The target is subunit IIB of a PTS sugar transporter from Clostridia, or possibly one domain of it: MKIITVCGMGLGTSLMMKMNIESVLKKLGKSAQIDNVDLGSIKGVDADLIIASKEMETRLNSLKCPKIFINNLIDQSELEQKLRDFFKN

The starting design is a minibinder of 93 residues: MRRERRRALRRGRRLARRYLRDGRLGPRAKRRIRAIHRYMANLFLDQVDTIMASGKSERRKRREIRRLGREVVAAMAELFEEVRREAIAAARA

Structure prediction before any mutation:
């Protein structure tokens, strides 16, 4: 399973998102390959899921890949709920 | 207690203290610095626990914790600097 994160600003936000995803996946008993991709490179990406900050939503909505948007990166509860819903389907 | 874990936590605290002592930052910016520091430190510790619980050799565990510690401190420095830049820009507006 391949998850792509899209960084709007800074490498620190990208690391925080990746660590958040890894932490939540471990709680859920899941594993995935997690890579960060620049917005300019996202068009050609083939992934099972895209996770990005909420501010990126309008730039990514045209992509067909399933997407999760996170509003608060310093709180895992939103990410955990949305990943649980994703894996339920 | 692993030396690598202690070193990373110390560097993170020292980094956060530098920003919290910056007189150019108001209370809101300092609250963000503290929140980011606390959250990243907790994420670091959670991942250290995962590494320690793995079946990897002790040498590999130490290497991974050392690398993670450097990455987390570098990421915090970038996030703190972004908070500082935003705070200064807002004061000029």
């Amino acid at each position: 399973m391949k998850i792509i994160t899209v960084c709007g600003m800074g490498l620190g936000t990208s690391l925080m998102m990746k660590m958040n995803i890894e932490s939540v996946l471990k709680k859920l008993g899941k594993s995935a390959q997690i890579d960060n991709v620049d917005l300019g490179s996202i068009k050609g990406v083939d992934a099972d899921l895209i996770i990005a900050s909420k501010e990126m939503e309008t730039r990514l909505n045209s992509l067909k890949c399933p997407k999760i948007f996170i509003n608060n990166l310093i709180d895992q509860s939103e990410l955990e709920q949305k990943l649980r819903d994703f894996f339920k389907n | 207690m692993r030396r690598e874990r202690r070193r990373a936590l110390r560097r993170g605290r020292r980094l956060a203290r530098r920003y919290l002592r910056d007189g150019r930052l108001g209370p809101r910016a300092k609250r963000r610095i503290r929140a980011i520091h606390r959250y990243m430190a907790n994420l670091f510790l959670d991942q250290v626990d995962t590494i320690m619980a793995s079946g990897k050799s002790e040498r590999r565990k130490r290497r991974e914790i050392r690398r993670l510690g450097r990455e987390v401190v570098a990421a915090m420095a970038e996030l703190f600097e972004e908070v500082r830049r935003e705070a200064i820009a807002a004061a000029r507006a």

The site is largely helical. Target Leu11, Gly12, Leu15, Met16 and Met19 form a nonpolar strip, bordered by polar Asn20, Glu22, Ser23 and Lys26 and by a second segment bearing Ile74 and Gln76. The binder meets this surface with Tyr39, Met40, Leu43, Asp46 and Gln47 of its helix 2, and with Val72, Ala75, Glu78 and Leu79 of its helix 3. All structures and outcomes here are computed, and none comes from an experiment. Each mutant is made from, and compared with, the best binder design up to that point, called the baseline.

Gly23Pro leaves the modelled interface about as it was. The position lies in a binder loop, and neither residue makes a lasting contact with the target. Proline restricts the backbone far more than glycine, but the loop appears to accommodate it. The starting design remains the baseline.

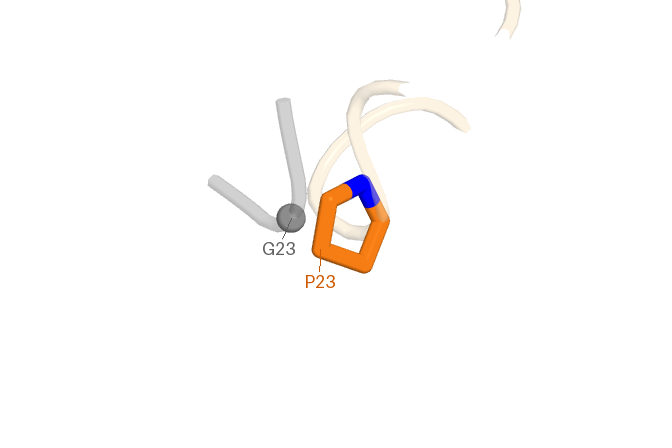
Gly23Pro is shown with the old residue in gray and the new in orange; target residues, blue in the close-ups, are too distant to be drawn here. Only one of the repeated predictions is pictured each time, with dashes for its possible hydrogen bonds; some don't hold up in repeat predictions, and the text doesn't count them.

Phe44Tyr/Glu78Tyr/Leu79Ile scores level with the baseline and is not kept. Binder residue 44 only grazes target Met19 in either form. Tyr78 still rests against target Leu11 but lacks the glutamate's hydrogen bonds to the backbone of Leu11 and Gly12, while Ile79 keeps target Gly12 and exchanges Met16 for Thr13. The changes may each be harmless, or their effects may offset one another.

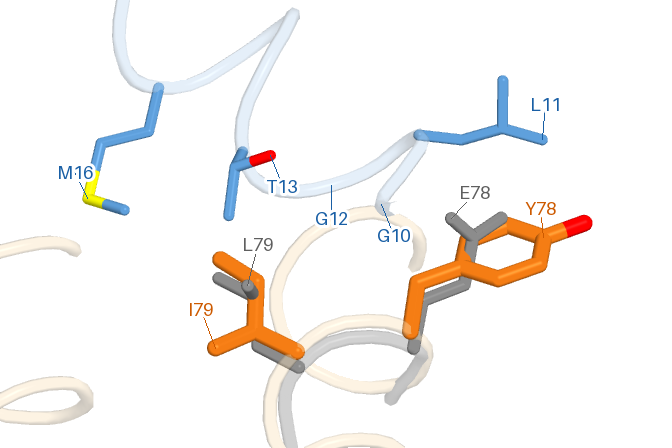
Leu79Ile and Glu78Tyr are shown with target Gly10, Leu11, Gly12, Thr13 and Met16.

Leu43Ile/Glu78Gly/Glu82Phe is predicted to be severely damaging. The mutant cannot be placed reliably on the target, so its contacts are unknown. In the baseline, Leu43 lies against target Met19, Glu78 hydrogen-bonds to the target backbone, and Glu82 has no stable partner. Glycine removes the bonding side chain and tends to destabilize helices, which makes it a plausible cause, though the other changes cannot be excluded.

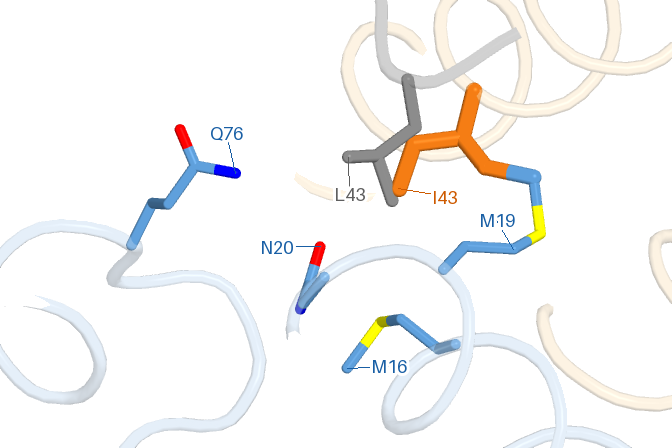
Leu43Ile is shown with target Met16, Met19, Asn20 and Gln76.

With Val72Lys, the modelled interface deteriorates sharply. The valine on helix 3 contacts target Met19, whereas the lysine mutant has no dependable binding mode. A long, charged side chain probably fits poorly against this nonpolar surface, where it would shed water without finding a compensating partner.

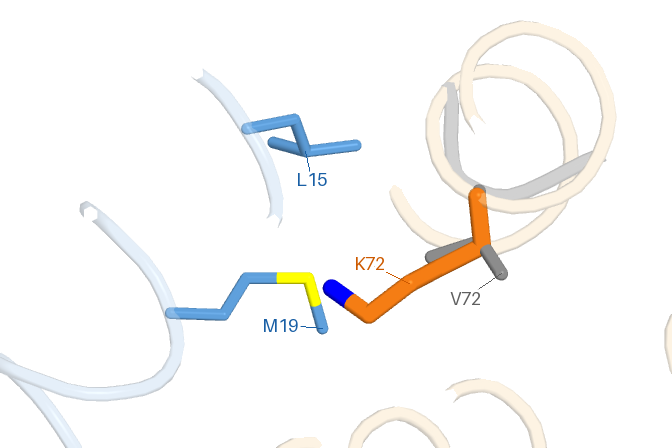
Val72Lys is laid onto the baseline pose beside target Leu15 and Met19.

Leu79Phe is predicted to be tolerated, without displacing the baseline. The ring preserves the leucine's contacts with target Gly12 and Met16 and also reaches Thr13. There seems to be room for a larger hydrophobic residue on this part of helix 3, although the added contact brings no evident benefit.

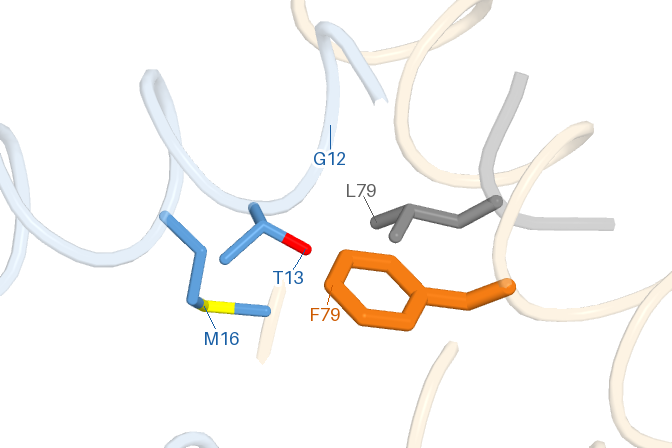
Leu79Phe is shown with target Gly12, Thr13 and Met16.

Thr50Ser makes no appreciable difference to the prediction and is not carried forward. The threonine on helix 2 merely brushes target Lys26, while the serine forms a hydrogen bond to it. Such a bond at the edge of the site may be worth little, because water can satisfy both groups equally well.

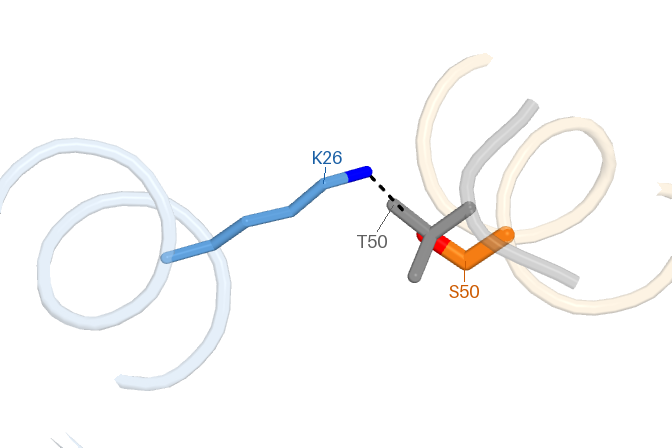
Thr50Ser is shown beside target Lys26.

Phe44Val/Glu71Gln/Leu79Phe scores below the baseline. Binder residue 44 remains marginal to target Met19, Gln71 makes fuller contact with target Leu15 than the glutamate does, and Phe79 meets target Thr13 and Met16 but not Gly12. Since Leu79Phe alone is neutral, the loss presumably arises from one of the other changes or from the combination.

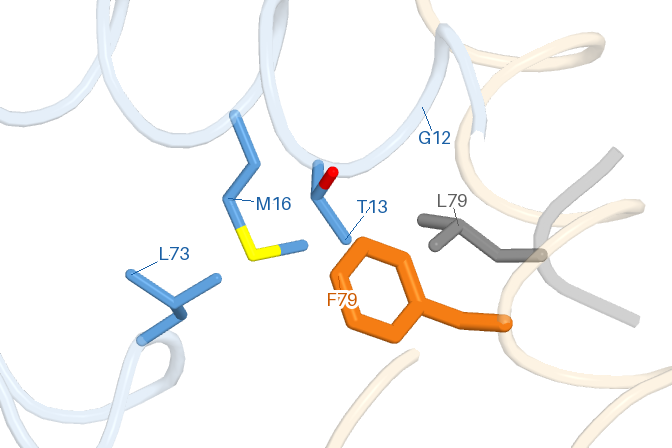
Leu79Phe is shown with target Gly12, Thr13, Met16 and Leu73.

Met40Glu causes a large deterioration in the modelled interface. The binder's methionine lies against target Met16, pairing two flexible, nonpolar side chains, and with glutamate in its place no trustworthy complex emerges. The likely reason is the cost of burying a carboxylate against a residue that cannot balance its charge.

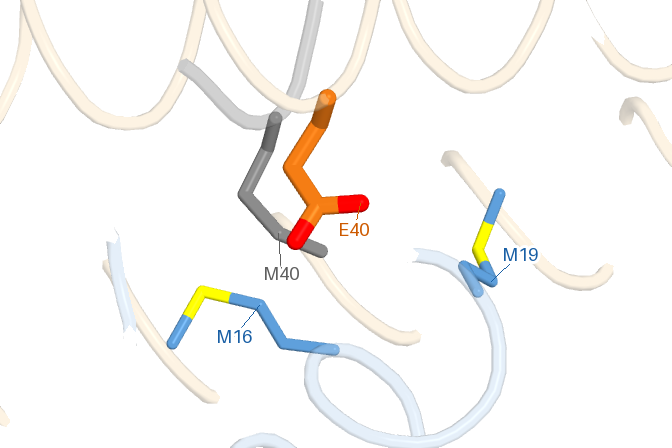
Met40Glu is shown with target Met16 and Met19.

Glu71Leu scores far below the baseline. The glutamate makes only glancing contact with target Leu15, for which leucine might seem a natural partner, yet the mutant's position on the target becomes uncertain. The contacts do not explain this result.

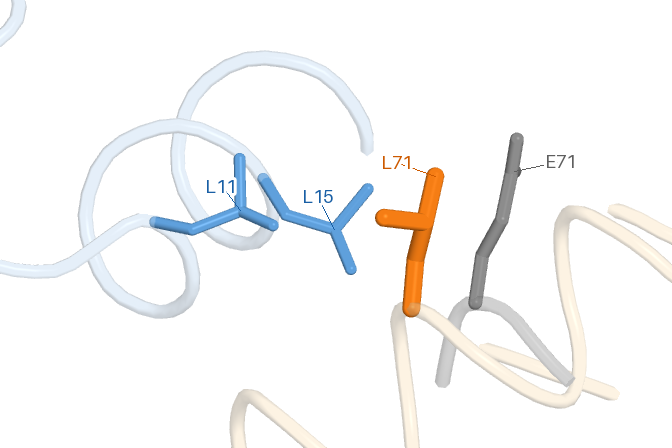
Glu71Leu is shown with target Leu11 and Leu15.

Tyr39Thr/Gln47Leu/Glu82Ile is predicted to be highly damaging, and leaves no reliable complex to inspect. In the baseline, Tyr39 spans target Met16, Asn20, Ile74 and Gln76, Gln47 contacts target Met19 and hydrogen-bonds to Glu22, and binder Glu82 has no steady contact. Threonine is probably too short to replace the ring, and a leucine side chain cannot form the hydrogen bond, but the individual effects cannot be separated.

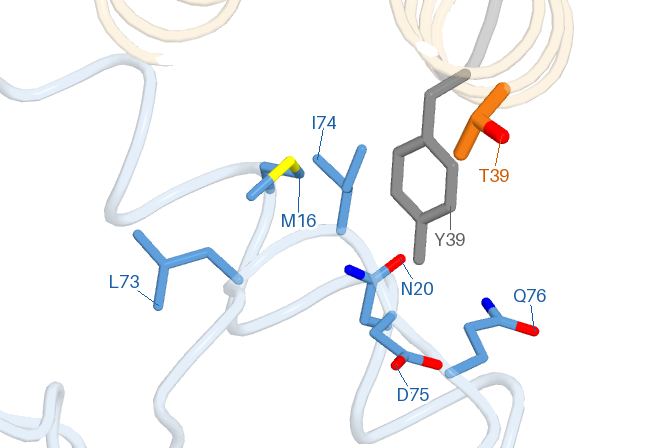
Tyr39Thr is shown with target Met16, Asn20 and Leu73 through Gln76.

The modelled interface deteriorates with Ala35Arg/Leu79Val/Glu82Ile. Arg35, like the alanine, only skims target Ile74, and binder residue 82 stays out of contact. Val79 retains target Met16 but loses Gly12, against which binder Glu78 now settles. The shorter side chain at 79 may cover the site less well, although this mutant does not isolate it. The starting design is still the baseline.

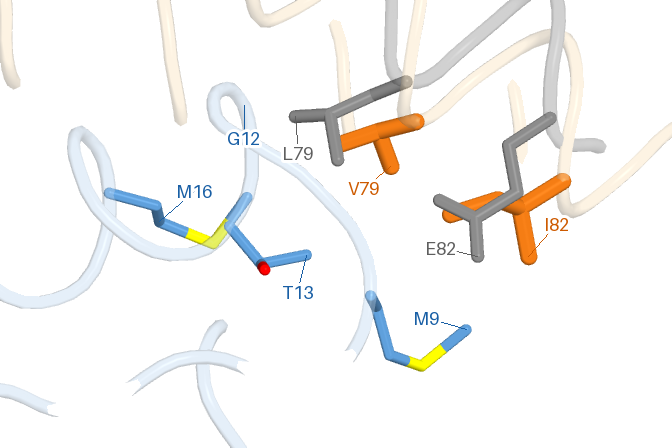
Leu79Val and Glu82Ile are shown with target Met9, Gly12, Thr13 and Met16.

Gln47His is predicted to be advantageous and becomes the new baseline. On helix 2, the histidine has the same partners as the glutamine, lying against target Met19 and hydrogen-bonding to Glu22. The contacts alone therefore do not account for the gain. One possibility is that the flat, less flexible imidazole offers methionine a better surface while still donating a hydrogen bond to the carboxylate.

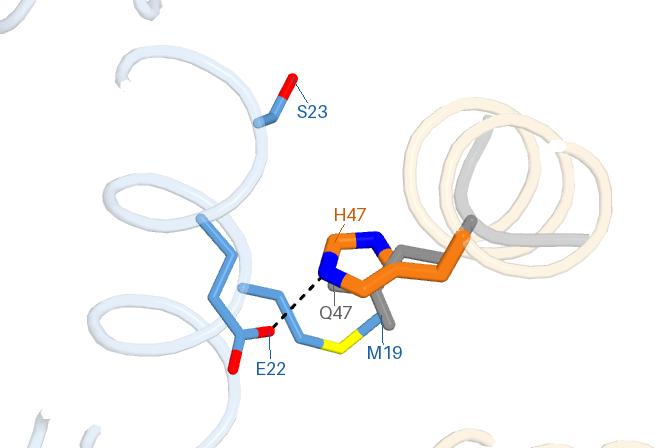
Gln47His is shown with target Met19, Glu22 and Ser23.

Leu43Phe, made on the His47 design, scores far below that baseline. The leucine sits against target Met19 near the middle of the interface, and the phenylalanine mutant finds no well-defined placement. Both residues are hydrophobic, so the difficulty is probably one of shape: a broad, rigid ring may not fit between the closely apposed helices.

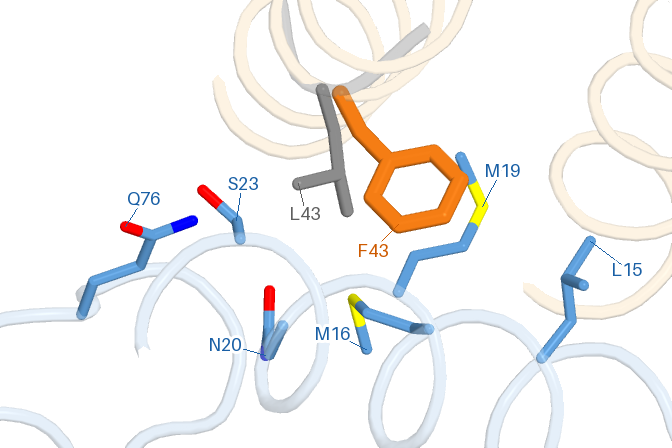
Leu43Phe is laid onto the baseline pose among target Leu15, Met16, Met19, Asn20, Ser23 and Gln76.

With Tyr39Phe the modelled interface improves, and the change joins His47 in the baseline. Removing the hydroxyl eliminates hydrogen bonds to target Asn20 and Gln76, along with the packing against Gln76, but the ring stays on Met16, Asn20 and Ile74. Further along helix 2, binder Asp46 recovers the starting design's hydrogen bond to target Ser23 and engages target Lys26 through both a salt bridge and a hydrogen bond from its own backbone. The ring thus appears to be the useful part of residue 39, and losing the hydroxyl may let the helix settle more favorably.

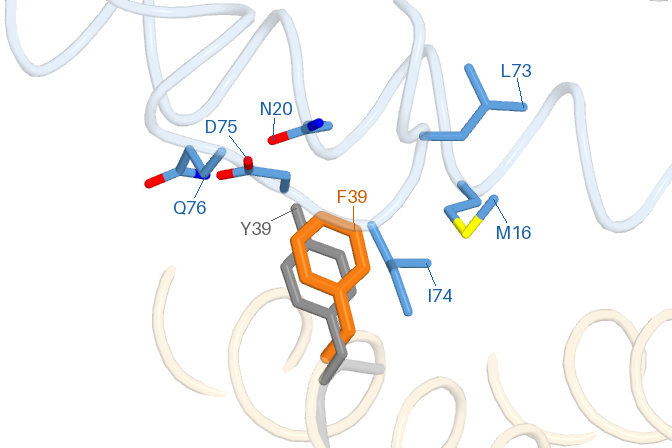
Tyr39Phe is shown with target Met16, Asn20 and Leu73 through Gln76.

Arg60Glu is predicted to be neutral and is not retained. Although it reverses a charge on helix 3, neither side chain engages the target consistently, which probably explains the indifference.

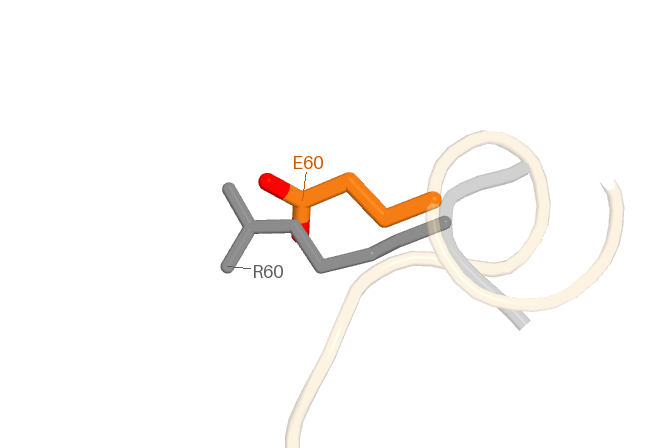
Arg60Glu is shown with no target residue near enough to be drawn.

Glu78Tyr scores below the baseline. The glutamate lies against target Leu11 and Gly12 and hydrogen-bonds to their backbone, whereas the tyrosine hardly meets either. The bond from the backbone of binder Asp46 to target Lys26 also disappears. A carboxylate probably suits this spot because backbone NH groups at the start of a helix lack partners within it. The same change is tolerated in Phe44Tyr/Glu78Tyr/Leu79Ile, where the accompanying changes or the earlier baseline may mask its cost.

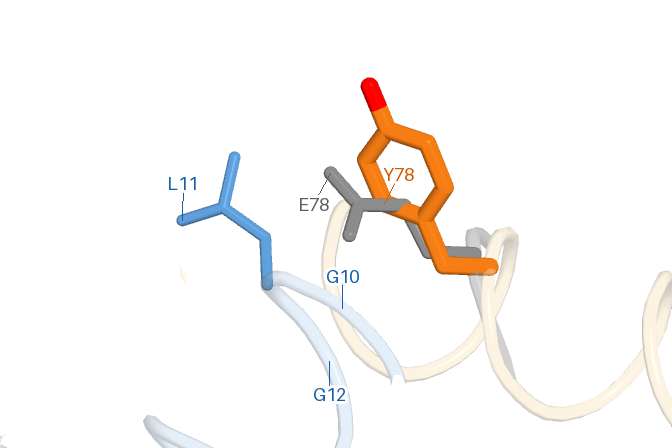
Glu78Tyr is shown with target Gly10, Leu11 and Gly12.

Ala75Leu is predicted to do severe damage. The alanine fits against target Gly12 and Leu15, while the leucine contacts Gly12 and Met16. Its binder neighbors suffer too: Glu78 loses its hydrogen bonds to the target backbone, and Leu79 loses target Gly12. Glycine, having no side chain, lets a partner helix approach closely, and extra bulk opposite it probably wedges helix 3 away.

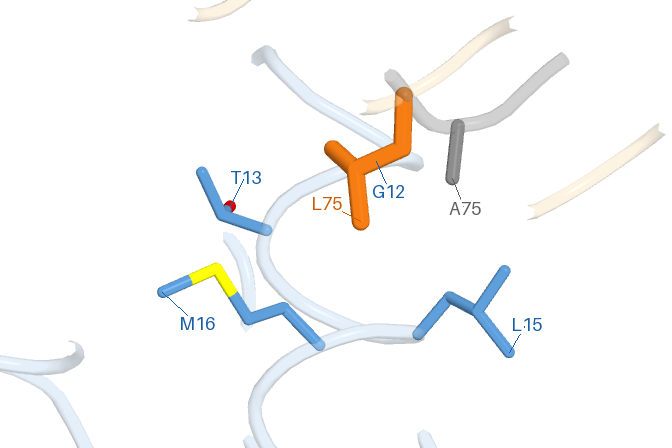
Ala75Leu is shown with target Gly12, Thr13, Leu15 and Met16.

Under Leu79Thr the modelled interface deteriorates. In this baseline the leucine covers target Gly12 and Thr13; the threonine reaches only Met16, and a new contact between binder Phe39 and target Gln76 does not make up the difference. Taken with the tolerance of phenylalanine, and less directly with the isoleucine and valine mutants, this suggests that position 79 needs a sizeable nonpolar side chain.

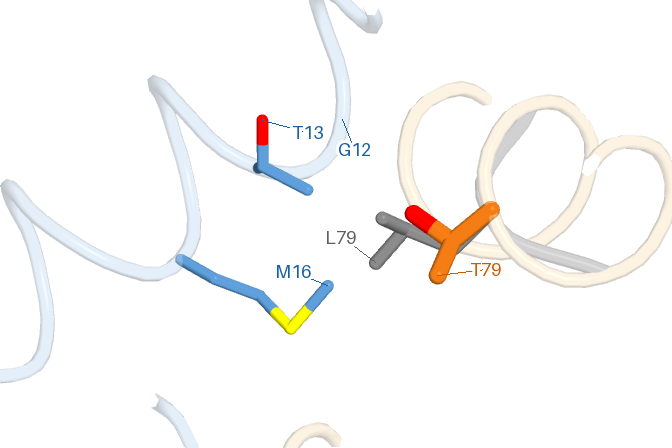
Leu79Thr is shown with target Gly12, Thr13 and Met16.

Arg24Glu/Met52Gln/Glu78Asp scores above the baseline, and all three changes are kept. Binder residues 24, in a loop, and 52, on helix 2, have no persistent target contact before or after. Asp78 keeps the packing and backbone hydrogen bond at target Gly12 but gives up both at Leu11, and binder Phe39 gains contact with target Gln76. The shorter acid may allow a closer fit, or the other changes may act through the binder's fold or charge. The contacts do not settle the matter, and no single change can be credited.

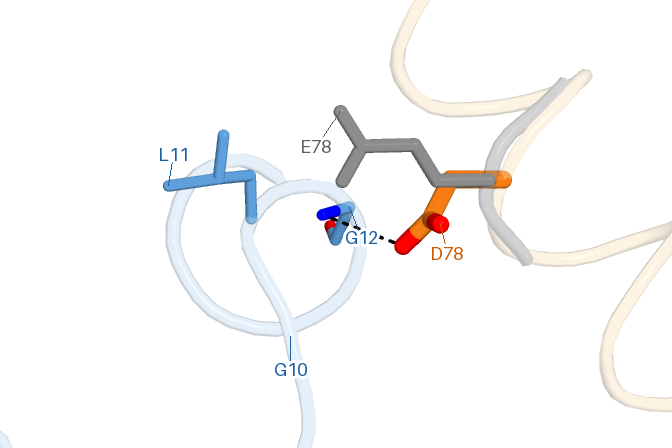
Glu78Asp is shown with target Gly10, Leu11 and Gly12.

The best design overall carries Arg24Glu/Tyr39Phe/Gln47His/Met52Gln/Glu78Asp. It scores far above the starting design, and its interface is predicted with confidence.

Its sequence is: MRRERRRALRRGRRLARRYLRDGELGPRAKRRIRAIHRFMANLFLDHVDTIQASGKSERRKRREIRRLGREVVAAMADLFEEVRREAIAAARA

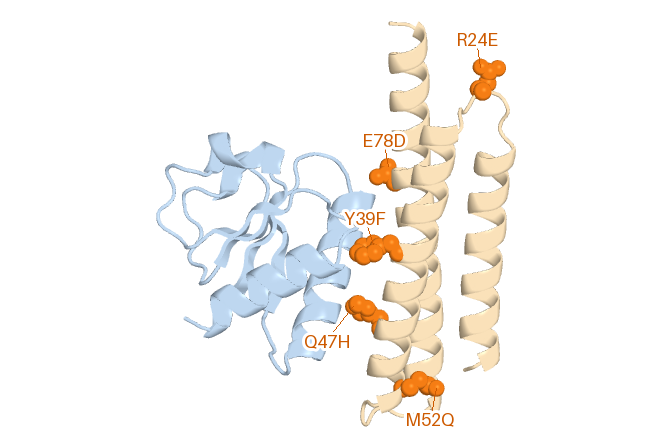
The whole final complex is shown with the target in pale blue, the binder in pale orange, and side chains that differ from the start as orange spheres.

Against this target, the predictions favor a closely fitted nonpolar center. Binder Met40 covers target Met16; binder Leu43, Leu68 and Val72 surround target Met19; and binder Ile36 and Phe39 meet target Ile74, with the ring extending to Met16, Asn20 and Gln76. Phenylalanine is preferred to tyrosine at 39. Opposite target Gly12, the favored arrangement is a small residue at binder position 75 and a substantial hydrophobic one, such as leucine or phenylalanine, at 79.

Around that center, the predictions favor polar side chains matched to specific partners. Histidine at binder position 47 serves both target Met19 and Glu22, binder Asp46 engages target Ser23 and Lys26, and either threonine or serine suffices at 50. An acidic residue at 78 suits the target backbone around Gly12. The changes they disfavor are charge at binder positions 40 and 72, added bulk as in Leu43Phe and Ala75Leu, a small polar residue at 79, tyrosine alone in place of the acid at 78 and, for reasons the contacts leave open, leucine at 71.